User: The target is a type II toxin-antitoxin system HicA family toxin from Cyanophyceae.

Target sequence: MPKKIRELKAILLKAGFICEPGKGSHTKWSHPLLLGKLTLSGQDGADAKPYQEKDVTMALKTLVKRKSEEGIE

Starting minibinder: MSEKEVQAYADLFQMLLEQYSAEETLAYMMKKLGEGAYEKMPQVFKGFQKRIAQEDISDSVIDKYLSVHEMFYEEKEEAQ

Structure prediction before any mutation:
């Protein structure tokens, strides 16, 4: 079953992302170690689309790589 | 708001999230923040988000936080 948007948000918060509001149901997610921002759309109770789950997974993978390159573990 | 003030309100916010519904928590915070609450509450949110990254905050509290965040911005948008 797909994750809910709220579940993806919790994952991002635990990983240290900061949430800012965007237009409508959009939220913008940044992390000090990453360039650019990740956008999530949809109500918290909605099912995440496959591309949204992939975007979050890829952002987390990039973060792990950046932490390793900076010597942060 | 000063960093000390943000942390004080984040302490209160966390305690309310642990004990009350999202609706009750938001209502109390807005009343407690008083004048300028719509500008202050986002600062409290950011202070609390940093805690989620650094502390072992329970999934149930995080879930309530997300509900408060969504509700606040819906109310702020409607008040505009």
């Amino acid at each position: 079953m797909p994750k809910k948007i709220r579940e993806l948000k919790a994952i991002l918060l635990k990983a240290g992302f900061i949430c800012e509001p965007g237009k409508g149901s959009h939220t913008k997610w940044s992390h000090p170690l990453l360039l650019g921002k990740l956008t999530l759309s949809g109500q918290d109770g909605a099912d995440a689309k496959p591309y949204q789950e992939k975007d979050v997974t890829m952002a987390l993978k990039t973060l792990v790589k950046r932490k390793s390159e900076e010597g942060i573990e | 708001m000063s960093e000390k003030e943000v942390q004080a309100y984040a302490d209160l916010f966390q305690m309310l999230l642990e004990q009350y519904s999202a609706e009750e928590t938001l209502a109390y915070m807005m009343k407690k923040l008083g004048e300028g609450a719509y500008e202050k509450m986002p600062q409290v949110f950011k202070g609390f988000q940093k805690r989620i990254a650094q502390e072992d905050i329970s999934d149930s509290v995080i879930d309530k936080y997300l509900s408060v965040h969504e509700m606040f911005y819906e109310e702020k948008e409607e008040a505009q």

Model: All structures and binding outcomes here are computed predictions, not assay measurements.

User: With the starting binder as the template, does changing isoleucine 52 to leucine, leucine 66 to threonine and glutamate 74 to isoleucine make a poorer binder?

Model: Yes, a far poorer one is predicted. In the template, Ile52 rests against target Leu13 and Lys14, Leu66 against target Arg6, Lys9 and Leu13, and Glu74 grazes target Gln43. The variant has no reliable bound structure, so disrupted hydrophobic packing is only an inference.

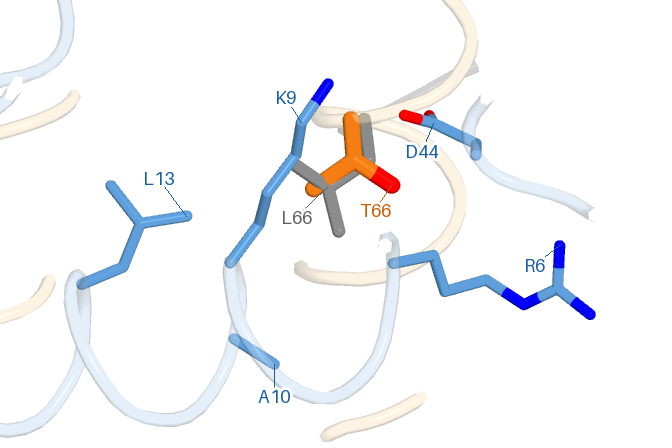
Leucine 66 to threonine, old side chain gray and new orange, with target Arg6, Lys9 and Leu13 in blue. These views use one predicted model apiece and draw its polar contacts as dashes; some don't hold up in repeat predictions, and the text doesn't count them.

User: Does leucine 66 to glutamate, with tyrosine 73 to valine, lose affinity?

Model: Yes, predicted affinity falls sharply, and the binder cannot be placed reliably. Glutamate would put a charge beside target Leu13, while valine may not reach target Pro21 as binder Tyr73 does.

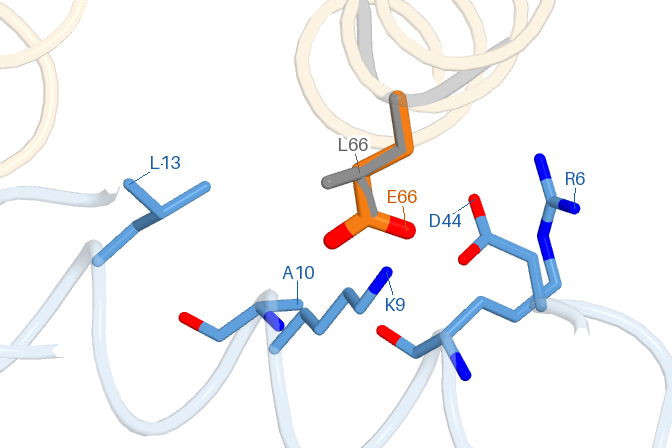
Leucine 66 to glutamate, overlaid on the template's pose, with target Arg6, Lys9 and Leu13.

User: Is the variant with lysine 50 to glutamate, isoleucine 52 to tyrosine and serine 67 to tyrosine a stronger binder?

Model: No, it is modelled as far weaker, with uncertain geometry. Binder Lys50 only brushes target Ile18. The tyrosines may matter more, crowding target Leu13 and Lys14 and removing binder Ser67's hydrogen bond to target Arg6.

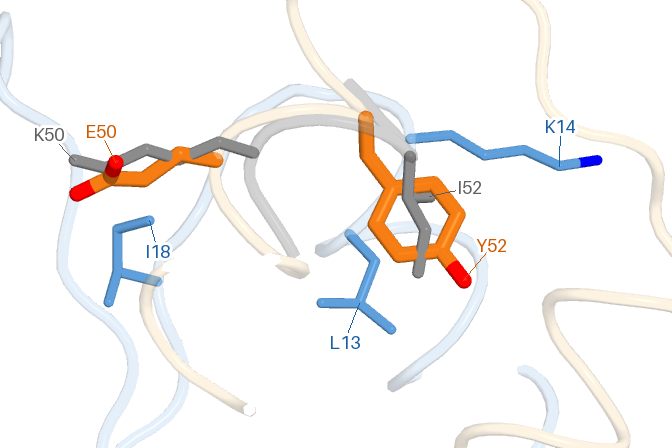
Isoleucine 52 to tyrosine and lysine 50 to glutamate, with target Leu13, Lys14 and Ile18.

User: Do leucine 66 to tryptophan and serine 67 to glutamate make the association less stable?

Model: Yes, much less stable in the prediction. Binder Trp66 keeps target Lys9 and Leu13 and reaches Cys19 and Trp29, but leaves Arg6, while binder Glu67 finds no lasting partner. Binder Ile62 and Tyr65 also lose their packing, suggesting that the bulky ring displaces its neighbours from the target helix.

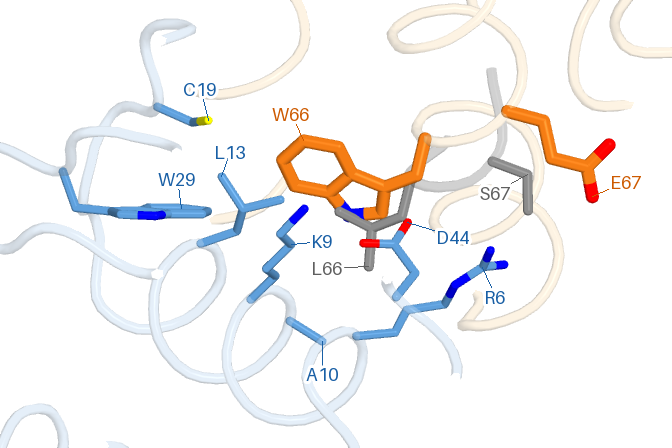
Leucine 66 to tryptophan and serine 67 to glutamate, with target Arg6, Lys9, Leu13, Cys19 and Trp29.

User: Is it fair to say that leucine 66 to alanine, with serine 67 to arginine, outperforms the template?

Model: No, it is predicted to underperform badly, with no dependable docking. Alanine lacks most of leucine's packing surface, and arginine would put a positive charge near target Arg6.

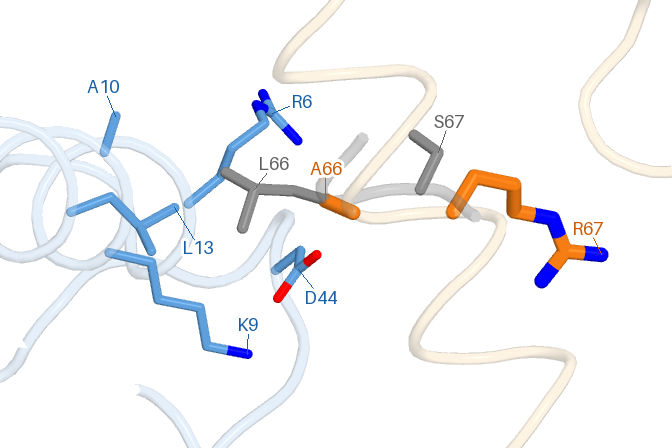
Leucine 66 to alanine and serine 67 to arginine, with target Arg6, Lys9 and Leu13.

User: Is the variant with serine 67 to tyrosine and tyrosine 73 to phenylalanine a poorer binder?

Model: Yes, it is predicted to be poorer. Binder Phe73 still lies against target Pro21, but binder Tyr67 makes no steady contact. Losing serine's hydrogen bond to target Arg6 is a plausible cause, though not an isolated one.

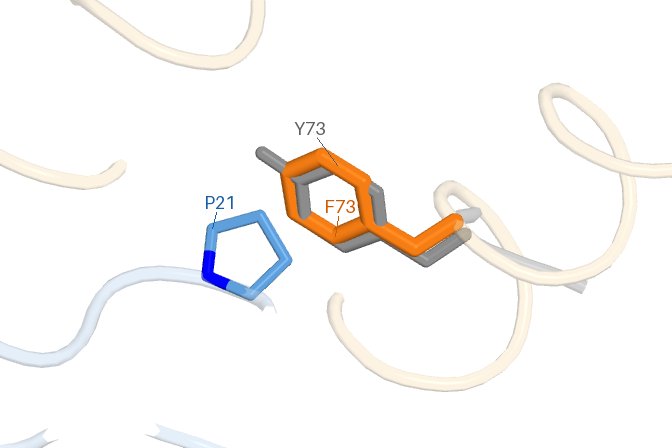
Tyrosine 73 to phenylalanine, with target Pro21.

User: Do alanine 53 to aspartate, isoleucine 62 to aspartate and tyrosine 73 to lysine cost affinity?

Model: Yes, the computed loss is large, and no clear pose emerges. Binder Ala53 hardly touches the target, but Ile62 covers target Ala10 and Lys14, and Tyr73 covers target Pro21. Charged replacements probably suit these carbon-rich contacts poorly.

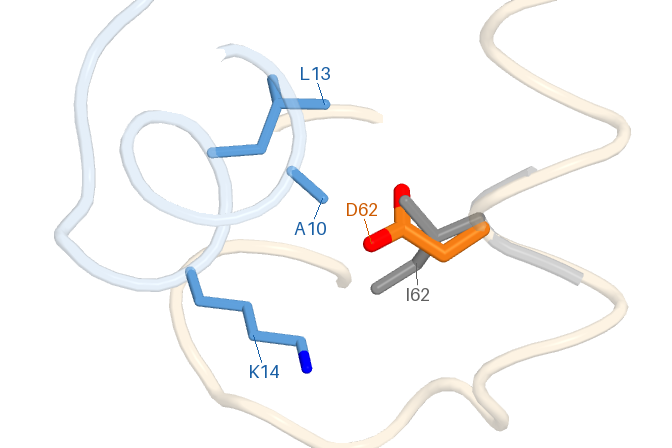
Isoleucine 62 to aspartate, overlaid on the template's pose, with target Ala10, Leu13 and Lys14.

User: Do glutamine 49 to lysine, serine 67 to aspartate and glutamate 70 to aspartate give a stronger binder?

Model: No, predicted binding is far weaker. All three original residues make hydrogen bonds: Gln49 to target Cys19's backbone, Ser67 to target Arg6, and Glu70 to target Asp44's backbone. Altered reach and chemistry could break these, but the new contacts are unresolved.

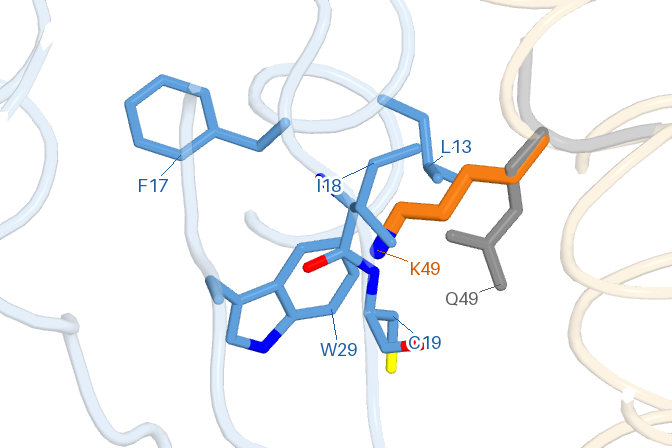
Glutamine 49 to lysine, overlaid on the template's pose, with target Leu13 and Cys19.

User: Do isoleucine 52 to tryptophan, tyrosine 65 to phenylalanine and leucine 66 to proline destabilize the association?

Model: Yes, predicted stability drops steeply, leaving no trustworthy pose. All three original side chains touch target Leu13. Proline, lacking a backbone amide hydrogen, may also distort the binder's fourth helix.

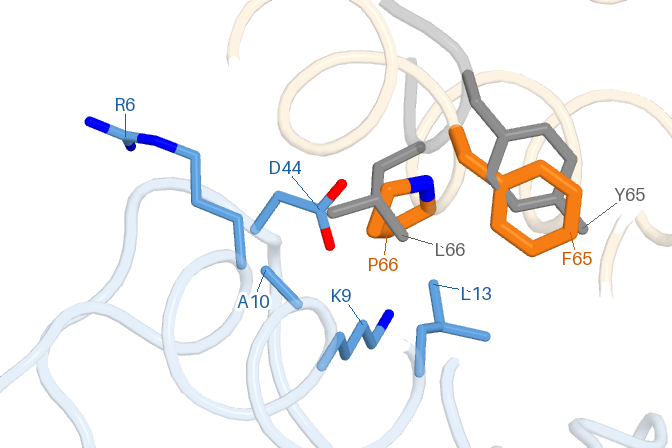
Leucine 66 to proline and tyrosine 65 to phenylalanine, with target Arg6, Lys9 and Leu13.

User: Does the variant with isoleucine 52 to leucine, alanine 53 to serine and tyrosine 65 to isoleucine outperform the template?

Model: No, it is predicted to fall far short, and its placement is uncertain. Binder positions 52 and 65 remain hydrophobic, so fitting around target Leu13 may require particular shapes too. The serine could also contribute.

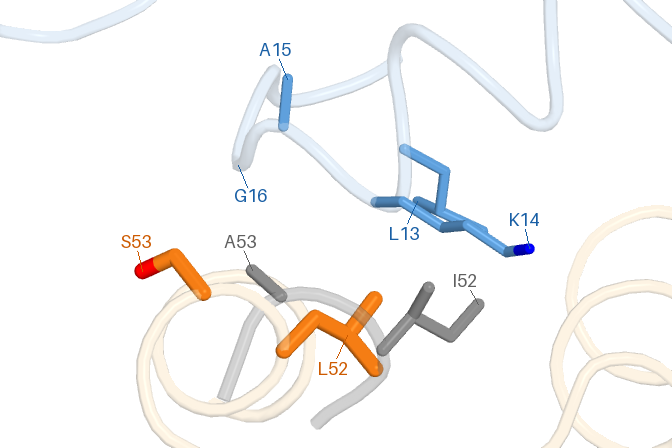
Isoleucine 52 to leucine and alanine 53 to serine, with target Leu13, Lys14 and Gly16.

User: Do aspartate 63 to asparagine and histidine 69 to phenylalanine make a poorer binder?

Model: No, a better one is predicted, and it becomes the template. Binder His69 only grazes target Cys19, whereas Phe69 lies across target Cys19, Glu20 and Pro21. Binder Asn63 gives up the salt bridge and backbone hydrogen bond with target Arg6, and binder Glu70 stops packing against target Asp44. The nonpolar ring's fit on the strand plausibly outweighs these losses, though neither edit appears alone.

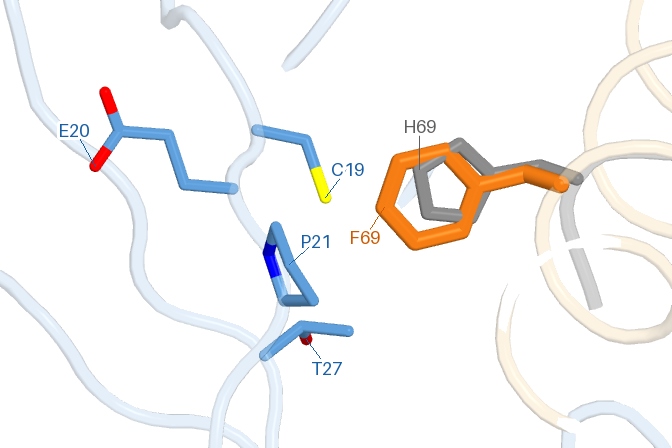
Histidine 69 to phenylalanine, with target Cys19, Glu20 and Pro21.

User: On this template, do aspartate 59 to asparagine and isoleucine 62 to valine lose affinity?

Model: No, predicted affinity is about the same, and the template stays. Binder Asn59 trades a salt bridge with target Lys14 for a hydrogen bond, and the smaller Val62 keeps target Ala10 but loses Lys14. A new backbone hydrogen bond from binder Ile57 to that lysine may compensate.

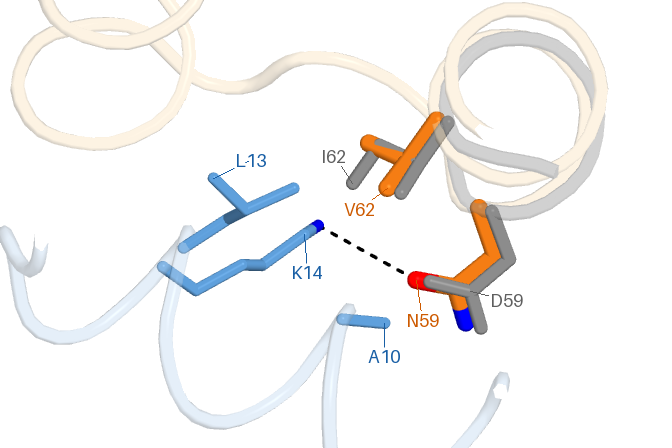
Isoleucine 62 to valine and aspartate 59 to asparagine, with target Ala10, Leu13 and Lys14.

User: Is binding stronger with isoleucine 52 to tyrosine, aspartate 59 to tryptophan and leucine 66 to valine?

Model: No, it is computed to be far weaker, without a credible pose. Tryptophan cannot keep the salt bridge to target Lys14, two large rings may crowd that lysine, and valine has less reach than leucine.

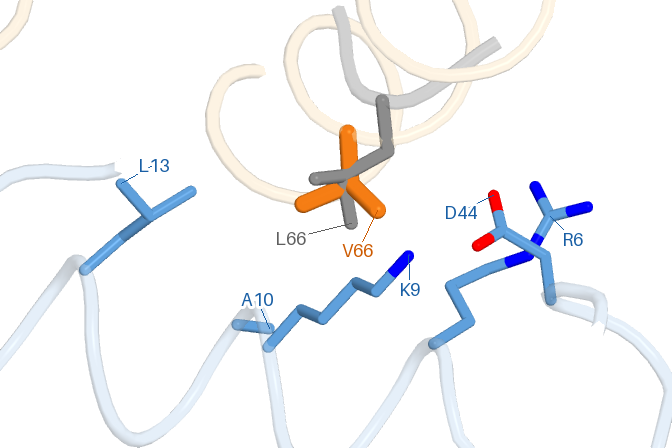
Leucine 66 to valine, with target Arg6, Lys9 and Leu13.

User: Do aspartate 59 to asparagine, phenylalanine 69 to histidine and glutamate 75 to leucine make the association less stable?

Model: Yes, it is predicted to be less stable. Binder His69 keeps only a glancing contact with target Cys19. Binder Asn59 hydrogen-bonds to target Lys14, as in the variant that tolerates it, and position 75 has no steady contact either way. This points to the loss of Phe69's packing.

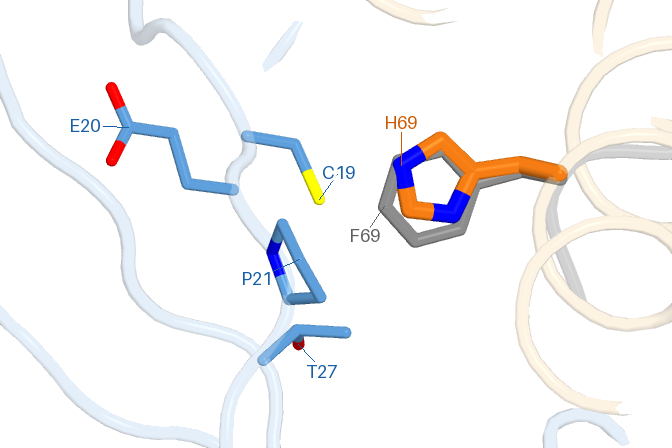
Phenylalanine 69 to histidine, with target Cys19, Glu20 and Pro21.

User: Does the variant with lysine 46 to glutamate, glutamate 70 to asparagine and glutamate 75 to leucine outperform the template?

Model: Yes, it is predicted to, and it becomes the template. Binder Asn70 hydrogen-bonds to target Asp44, replacing a close approach of two negative charges. Binder Glu46 still touches target Ile18 but loses the packing and salt bridge with target Glu20, while binder Leu75 has no steady partner. Relieved repulsion may explain the gain, but the three edits are not separated.

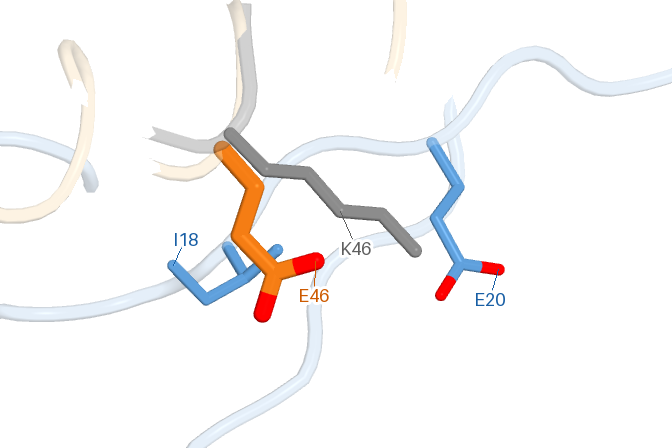
Lysine 46 to glutamate, with target Ile18 and Glu20.

User: Do leucine 66 to phenylalanine, phenylalanine 69 to glutamate and tyrosine 73 to phenylalanine make a poorer binder?

Model: Yes, far poorer in the prediction, and the pose changes. Binder residue 66 moves from target Arg6 and Lys9 to Ile11 and Leu60, and binder residue 73 from target Pro21 to Lys14. Binder Glu69 holds no steady contact. Extra bulk at 66 and the missing ring at 69 probably undermine the original fit.

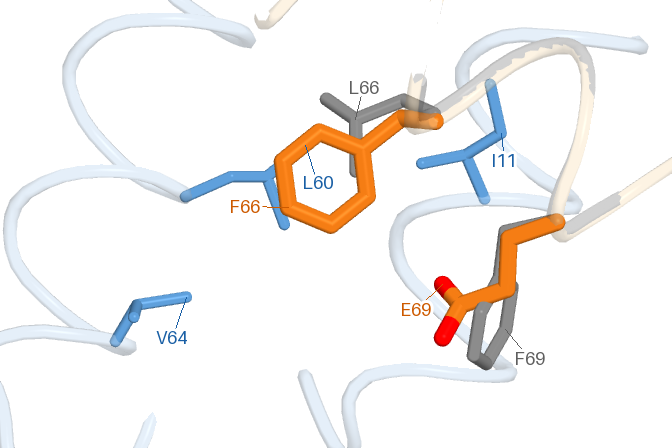
Leucine 66 to phenylalanine and phenylalanine 69 to glutamate, with the template overlaid on the new pose, beside target Ile11, Leu60 and Val64.

User: Does aspartate 59 to asparagine, with leucine 66 to glutamate, lose affinity?

Model: Yes, a large loss is predicted. Binder Asn59 again swaps the salt bridge with target Lys14 for a hydrogen bond. Binder Glu66 still touches target Arg6 and Lys9 and adds a hydrogen bond to target Ala10's backbone, but sits near target Asp44. Repulsion and the cost of burying a charge probably outweigh that bond.

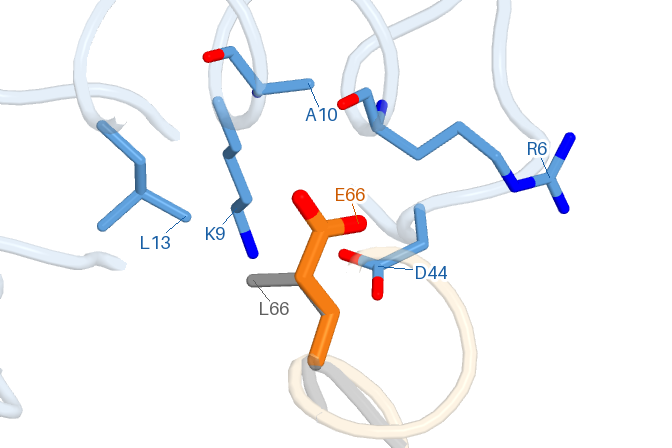
Leucine 66 to glutamate, with target Arg6, Lys9, Ala10 and Asp44.

User: Which design is best overall, and what does this target want?

Model: The current template is best, predicted to bind far better than the start. It carries lysine 46 to glutamate, aspartate 63 to asparagine, histidine 69 to phenylalanine, glutamate 70 to asparagine and glutamate 75 to leucine.

Its sequence: MSEKEVQAYADLFQMLLEQYSAEETLAYMMKKLGEGAYEKMPQVFEGFQKRIAQEDISDSVINKYLSVFNMFYELKEEAQ

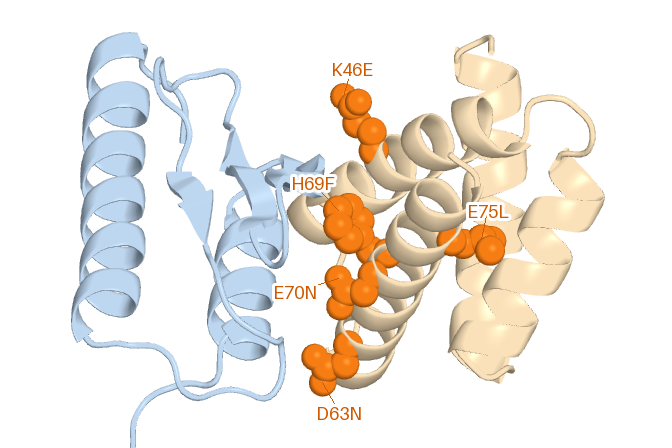
The final complex, target pale blue and binder pale orange, with side chains that differ from the start as orange spheres.

The predictions favor binder Ile52, Ile62, Tyr65 and Leu66 packed along the target helix from Arg6 to Lys14, with valine apparently tolerated at 62. On the target strand from Cys19 to Pro21, they favor binder Gln49's hydrogen bond to the backbone and the aromatic rings of Phe69 and Tyr73. They also favor aspartate or asparagine at binder position 59, facing target Lys14, and a neutral hydrogen-bond donor at 70, facing target Asp44.

Because edits always come in groups, these preferences are inferences. The predictions argue against replacing binder Ile52 or Leu66, even with other hydrophobic residues, against replacing the small Ser67, and against charges at binder positions 62, 66, 69 and 73.